Q: What is the target, and how does the starting design sit on it?

A: The target is a C2 domain-containing protein from bony vertebrates (Euteleostomi), possibly just one domain of it, and the design is a 66-residue minibinder. All structures and outcomes here are computed, not measured in an assay.

Target sequence: MHTHTRPGQSVRSRSLRSTRSLPCGAPVTVVKMTPLSFLPRTRIVKYLGIINMFFIRETTSLREEGGVSGFLHSFIAEVFAMVRAHVAALGGNAVVSYSMKECVFMENPNKNQAQCLINVSGDAVIFVRESDQEAIPPLITSGQTSTTGADGTT

Starting binder: DKKIVFDDDDDIEIYVGDNGTIYLTFEKELNKEEIKKALEKLFEFIRENRDGDGDFLFKFFKKFLK

The binder's third strand lies along a target strand, with backbone hydrogen bonds from its Ile22, Leu24 and Phe26 to the target's Ile56, Phe54 and Asn52. On one side, binder Tyr23 rests on the target's Met53, Phe55 and Met82. On the other, the binder's first helix covers target Phe54 and Ile56, while its second lies over the strands bearing Val104, Met106 and Leu117. Salt bridges line the rim.

Q: What does the binder swap Leu42Ile do?

A: It is expected to enhance affinity, and this mutant becomes the working design. Both side chains reach from the first helix to the target's Ile56. Isoleucine branches nearer the backbone and may fit more snugly, but the unchanged contact leaves the gain unexplained.

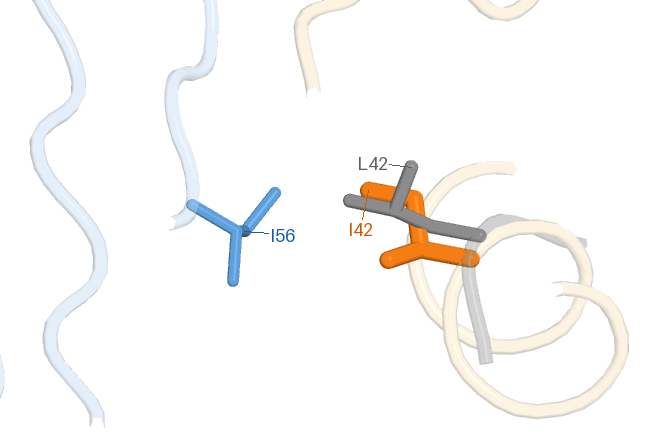
Leu42Ile beside target Ile56, with the old side chain gray, the new one orange and the target blue. Throughout, dashed lines are the polar contacts of just the one model drawn; the description keeps to bonds found in a majority of the models.

Q: What about Glu29Ala + Arg50Glu + Leu57His + Phe60Met?

A: Predicted affinity decreases sharply, with no reliable binding arrangement, so the working design stands. Binder Arg50 had formed a salt bridge with target Glu58, and glutamate there would bring like charges together. Binder Phe60 had covered a patch including target Val104, Met106 and Leu117, while the other two positions only grazed the target. Charge repulsion is plausible, but no swap is isolated.

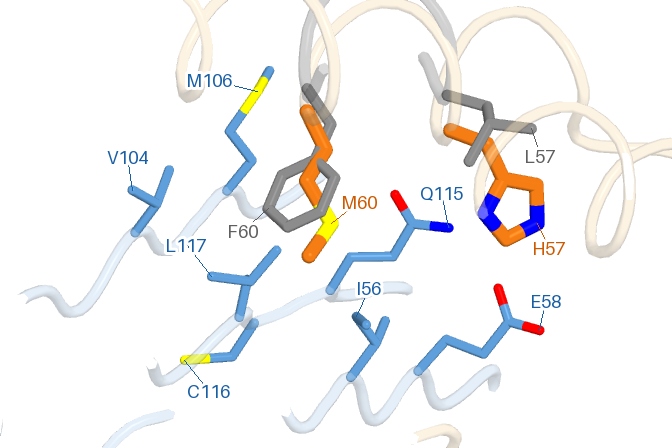
Phe60Met and Leu57His laid onto the earlier pose, near target Val104, Met106, Gln115 and Leu117.

Q: How does Thr21Leu + Phe26Asn + Phe56Gln + Leu57Phe fare?

A: It comes out far behind in the prediction, with its placement uncertain, and is dropped. Leucine cannot make binder Thr21's side-chain hydrogen bonds, at a spot facing target Arg57 and Glu78. Polar residues also replace two binder rings: Phe26, against target Phe54, and Phe56, against target Met106 and its neighbors. Any of these losses could matter.

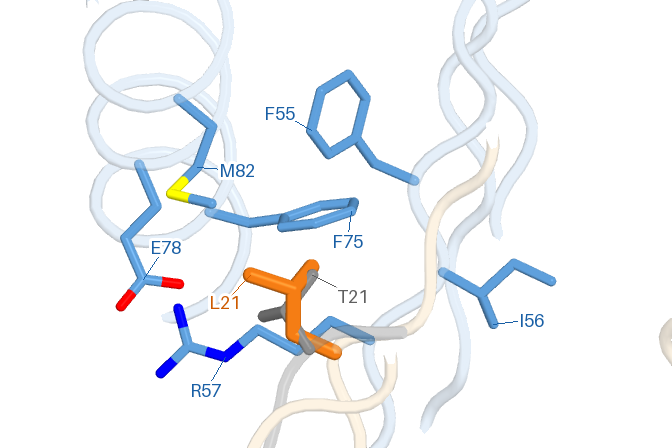
Thr21Leu among target Phe55, Arg57, Glu78 and Met82.

Q: And Leu24Asn + Glu27Phe + Glu29Ser + Lys63Tyr?

A: This mutant is expected to reduce affinity greatly and is set aside, with no dependable model of the complex. Binder Leu24 had paired with target Phe54, and asparagine generally suits strands poorly. Binder Lys63 had lain across target Val104 and Met106, hydrogen bonding to the backbone of Phe105. The glutamates had little contact, though blame cannot be assigned among the four.

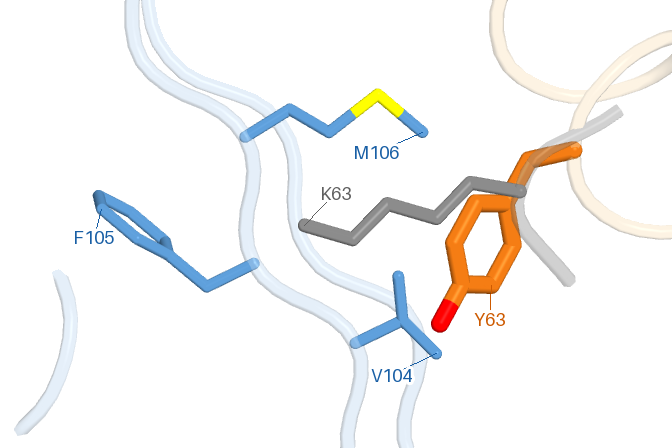
Lys63Tyr beside target Val104, Phe105 and Met106.

Q: What happens with Ile22Phe?

A: Predicted affinity decreases, so isoleucine stays. The backbone pairing with target Ile56 survives, but binder Asn19 loses its hydrogen bond to target Glu78, and binder Lys63 loses hold of target Val104 and Phe105. The larger ring may nudge the surrounding structure out of place.

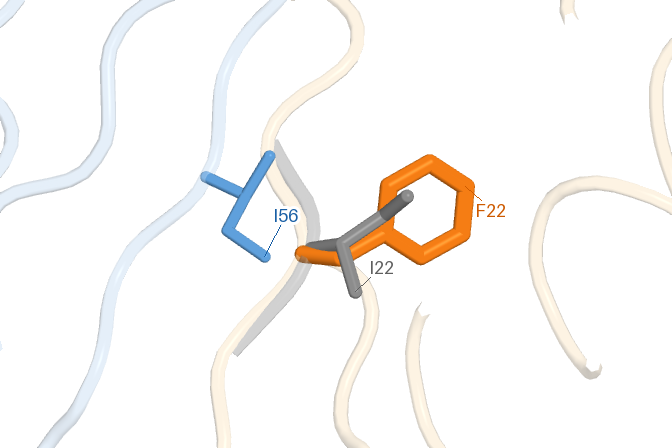
Ile22Phe next to target Ile56.

Q: Does Asp18Glu make a difference?

A: Predicted affinity is essentially unchanged, and the swap is not kept. Neither acid makes lasting contact with the target from this loop.

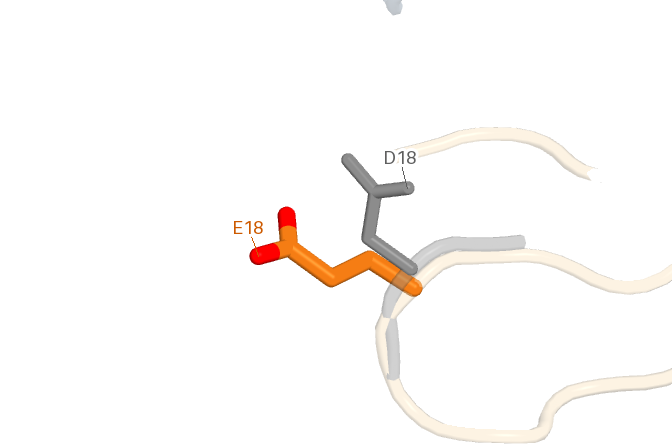
Asp18Glu, with the old binder laid onto the new pose and no target residue close enough to draw.

Q: What comes of Gly52Phe?

A: It comes out ahead in the prediction and joins the working design. Glycine had no stable contact, whereas the ring reaches from this binder loop to the target's Glu58, Thr60, Gln113 and Gln115. Even polar side chains offer carbon surface to lean on, and covering it probably outweighs the loss of binder Lys63's hydrogen bond to target Phe105.

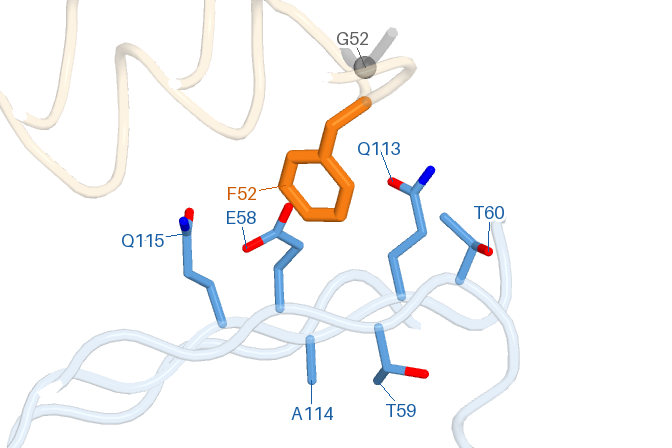
Gly52Phe near target Glu58, Thr60, Gln113 and Gln115, with the old binder laid onto the new pose.

Q: How about Arg50Tyr?

A: Predicted affinity falls steeply, and arginine remains. The salt bridge with target Glu58 gives way to a glancing touch from an uncharged ring, and binder Phe56 loses contact with target Asn108 and Ala114. A hydrogen bond gained between binder Thr25 and target His86 apparently cannot compensate.

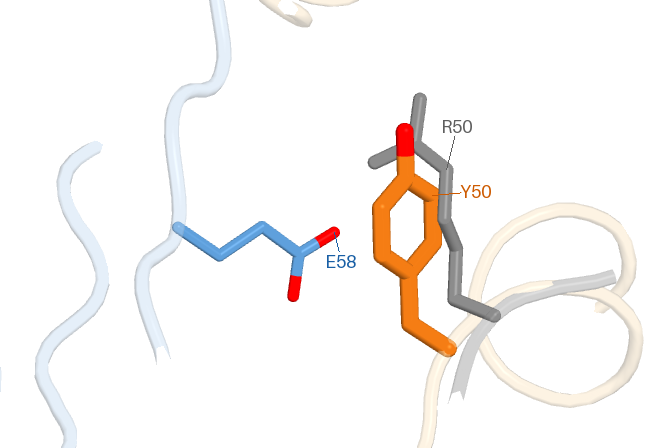
Arg50Tyr beside target Glu58.

Q: What does Ile46Leu + Phe52Val + Phe60Met + Phe64Val give?

A: The combination is expected to enhance affinity, and all four swaps carry forward. Binder Leu46 settles against target Ile56, which isoleucine had only brushed. The three former rings now cover less: Val52 keeps target Glu58 and Gln115, Met60 keeps Leu117, and Val64 moves over to Glu102.

The binder also shifts. Its Ile22 gains side-chain contact with target Ile56 and its Glu29 forms a salt bridge with target Lys101, although its Asp53 loses one with target Lys111. Smaller side chains may allow better seating, but no single swap can take the credit.

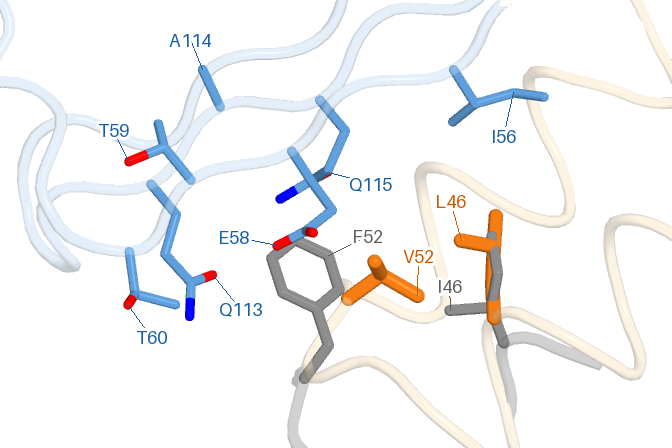
Phe52Val and Ile46Leu near target Ile56, Glu58, Thr60 and Gln115.

Q: What is the effect of Leu39Phe?

A: The mutant comes out behind in the prediction and is discarded. Leucine had just skimmed target Leu117, and the ring meets both that residue and Phe54. However, binder Ile22 and Leu46 lose their side-chain contacts with target Ile56, as does binder Leu24 with target Phe54. The added bulk seems to displace its neighbors.

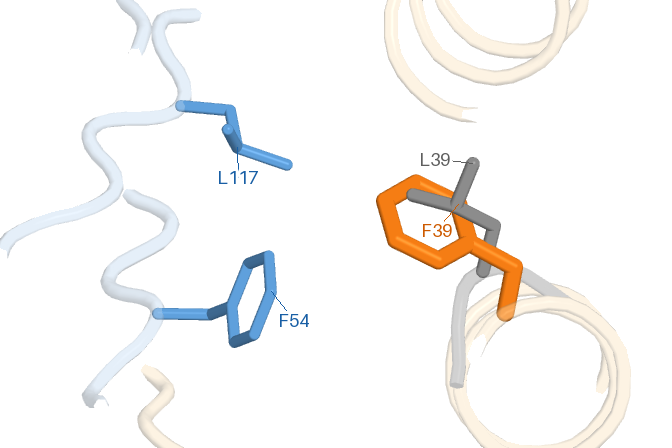
Leu39Phe with target Phe54 and Leu117.

Q: And Arg50Tyr on the current working design?

A: Again predicted affinity decreases greatly, so it is not adopted. This time tyrosine does rest against target Glu58, but the salt bridge is gone and binder Val52 no longer touches that glutamate. Contact alone appears to be no substitute for arginine's charge pairing.

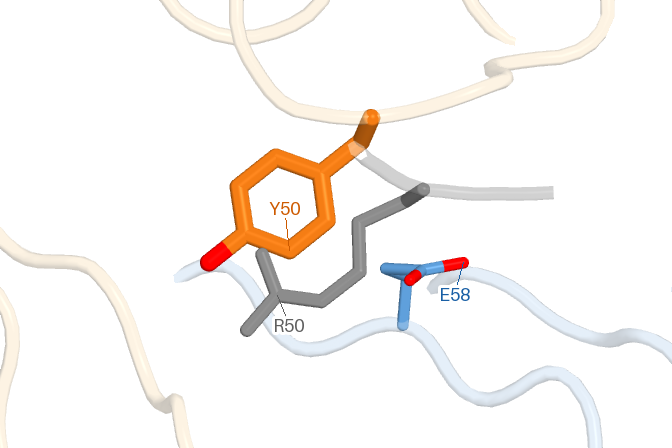
Arg50Tyr in the current design, beside target Glu58.

Q: How does Asp18Glu + Asn19Leu + Glu34Arg + Val64Ala do?

A: It lands far behind in the prediction, and none of the swaps is kept. Binder Leu19 still touches target Glu78 but puts a nonpolar group beside a charge, and Ala64 no longer reaches target Glu102. Positions 18 and 34 stay clear of the target. The binder also loses Lys28's backbone hydrogen bond to target Asn52 and Glu29's salt bridge to target Lys101. Since Asp18Glu alone was neutral earlier, the other three are likelier causes.

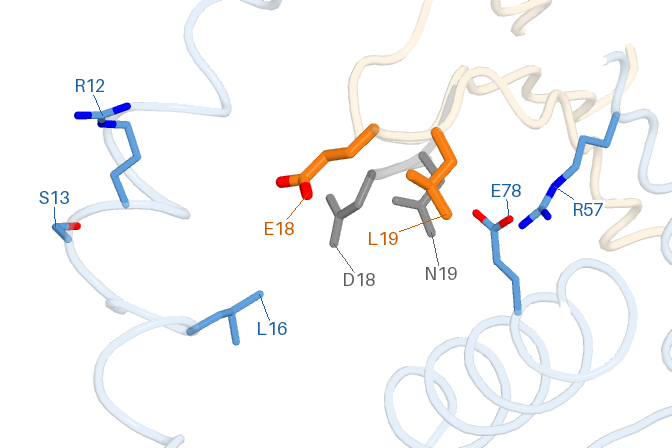
Asn19Leu and Asp18Glu near target Arg12, Ser13, Leu16, Arg57 and Glu78.

Q: What about Asp1Glu?

A: The prediction is about level, and aspartate stays. The binder's first residue keeps its charge and has no persistent target contact in either form.

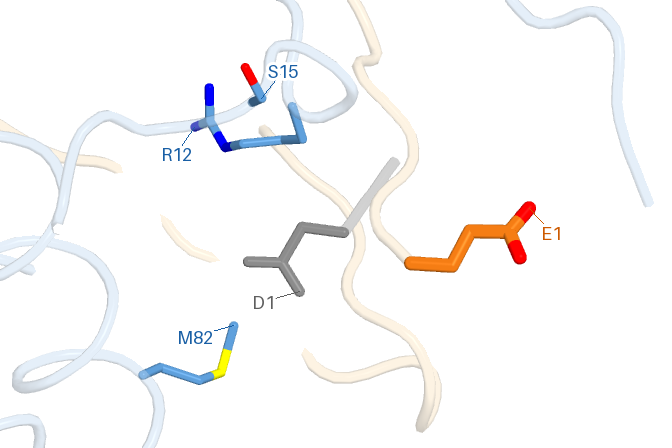
Asp1Glu with target Arg12, Ser15 and Met82.

Q: What follows from Gly17Leu?

A: No real change in affinity is expected, so the working design keeps glycine. Leucine leans on target Met82, which glycine had scarcely reached, but the binder shifts and its Thr21 loses contact with target Phe55. The gain and loss may cancel.

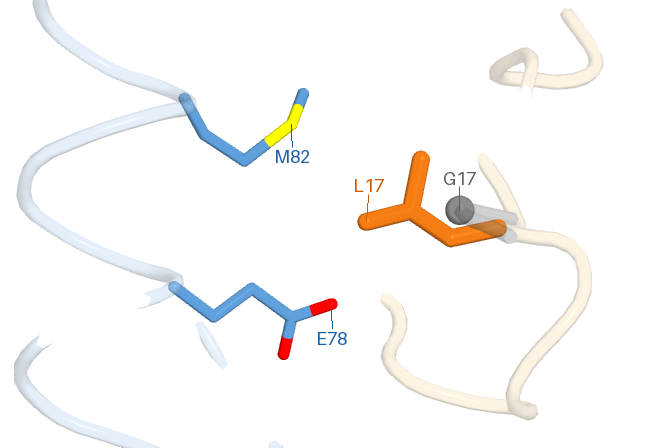
Gly17Leu near target Glu78 and Met82, with the old binder laid onto the new pose.

Q: How does Tyr23Met compare?

A: It is expected to reduce affinity and is left out. Methionine touches the same target residues, Met53, Phe55 and Met82, but neighboring binder Leu24 loses its side-chain contact with target Phe54. A flat, rigid ring probably fills this hydrophobic patch better than a flexible chain.

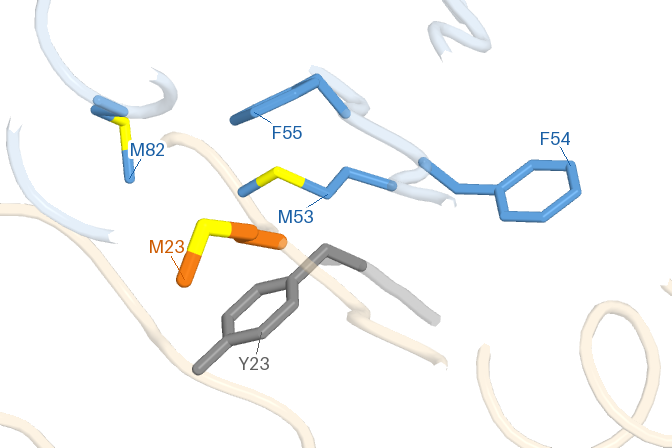
Tyr23Met among target Met53, Phe54, Phe55 and Met82.

Q: And Arg50Lys?

A: Predicted affinity decreases, so arginine is retained. Lysine keeps the positive charge yet makes no sustained contact with target Glu58, and binder Thr21 slips off target Phe55. Arginine's longer reach and forked tip, which can hydrogen bond to both carboxylate oxygens, seem to matter along with its charge.

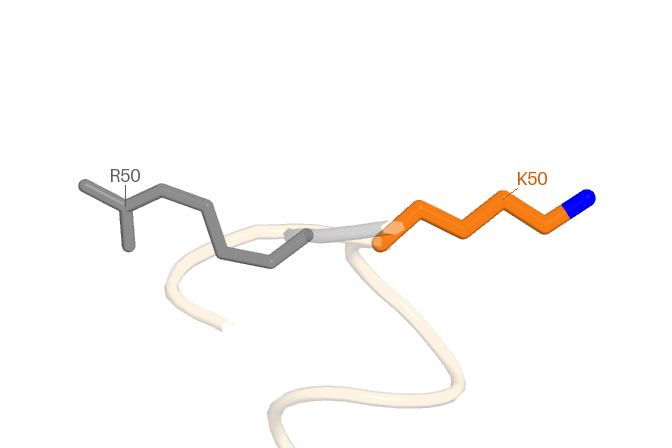
Arg50Lys, with the old binder laid onto the new pose and no target residue close enough to draw.

Q: What does Ile22Val + Glu27Trp + Arg50Glu + Asp53Glu do?

A: It comes out well behind in the prediction, lacking any trustworthy placement, and is not taken up. Valine shortens a side chain that had met target Ile56, and glutamate again replaces the partner of target Glu58. Binder Asp53 had touched target Met106, while binder Glu27 had only brushed target Ile50. The charge reversal fits the other results at position 50, though it is not isolated here.

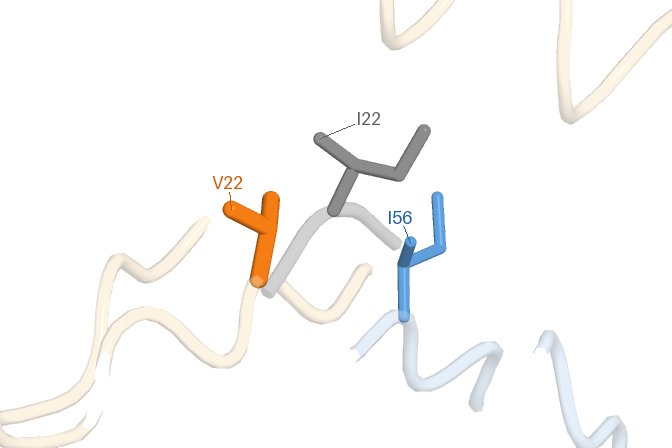
Ile22Val next to target Ile56.

Q: Which design is best overall?

A: The working design, which differs from the start by Leu42Ile + Ile46Leu + Gly52Val + Phe60Met + Phe64Val. It comes out far ahead of the start in the prediction, with a confidently modelled interface.

Final binder: DKKIVFDDDDDIEIYVGDNGTIYLTFEKELNKEEIKKALEKIFEFLRENRDVDGDFLFKMFKKVLK

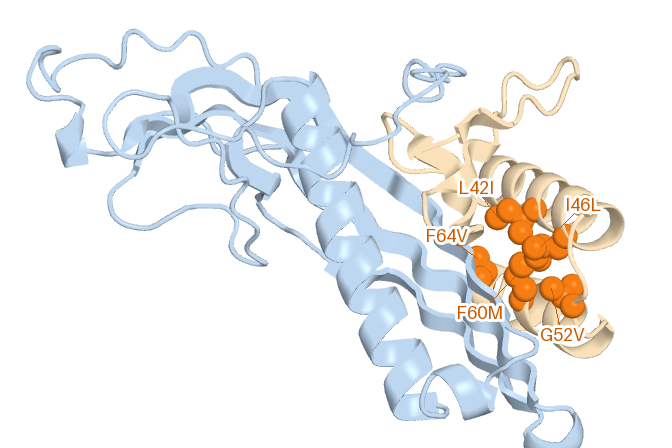
The whole final complex, with the target pale blue, the binder pale orange and the side chains that differ from the start as orange spheres.

Q: What does this target want from a binder?

A: The predictions favor a strand that pairs, through binder positions 22, 24 and 26, with the target's Ile56, Phe54 and Asn52. Beside it, they prefer tyrosine to methionine at binder position 23, over the target's Met53, Phe55 and Met82. Around target Ile56 they favor branched aliphatic side chains, with Ile22, Ile42 and Leu46 in the best binder.

At the rim, they favor arginine at binder position 50, facing target Glu58, and a hydrophobic side chain over glycine at 52. The best design also keeps Thr21 hydrogen bonding to target Arg57 and Glu78, and Phe56 and Lys63 on the sheet around target Val104, though these were changed only in groups. Its smaller Met60 and Val64 are likewise supported only as part of a set.

The predictions argue against replacing binder Arg50, even with lysine, and against phenylalanine at binder positions 22 and 39, where extra bulk appears to cost contacts elsewhere.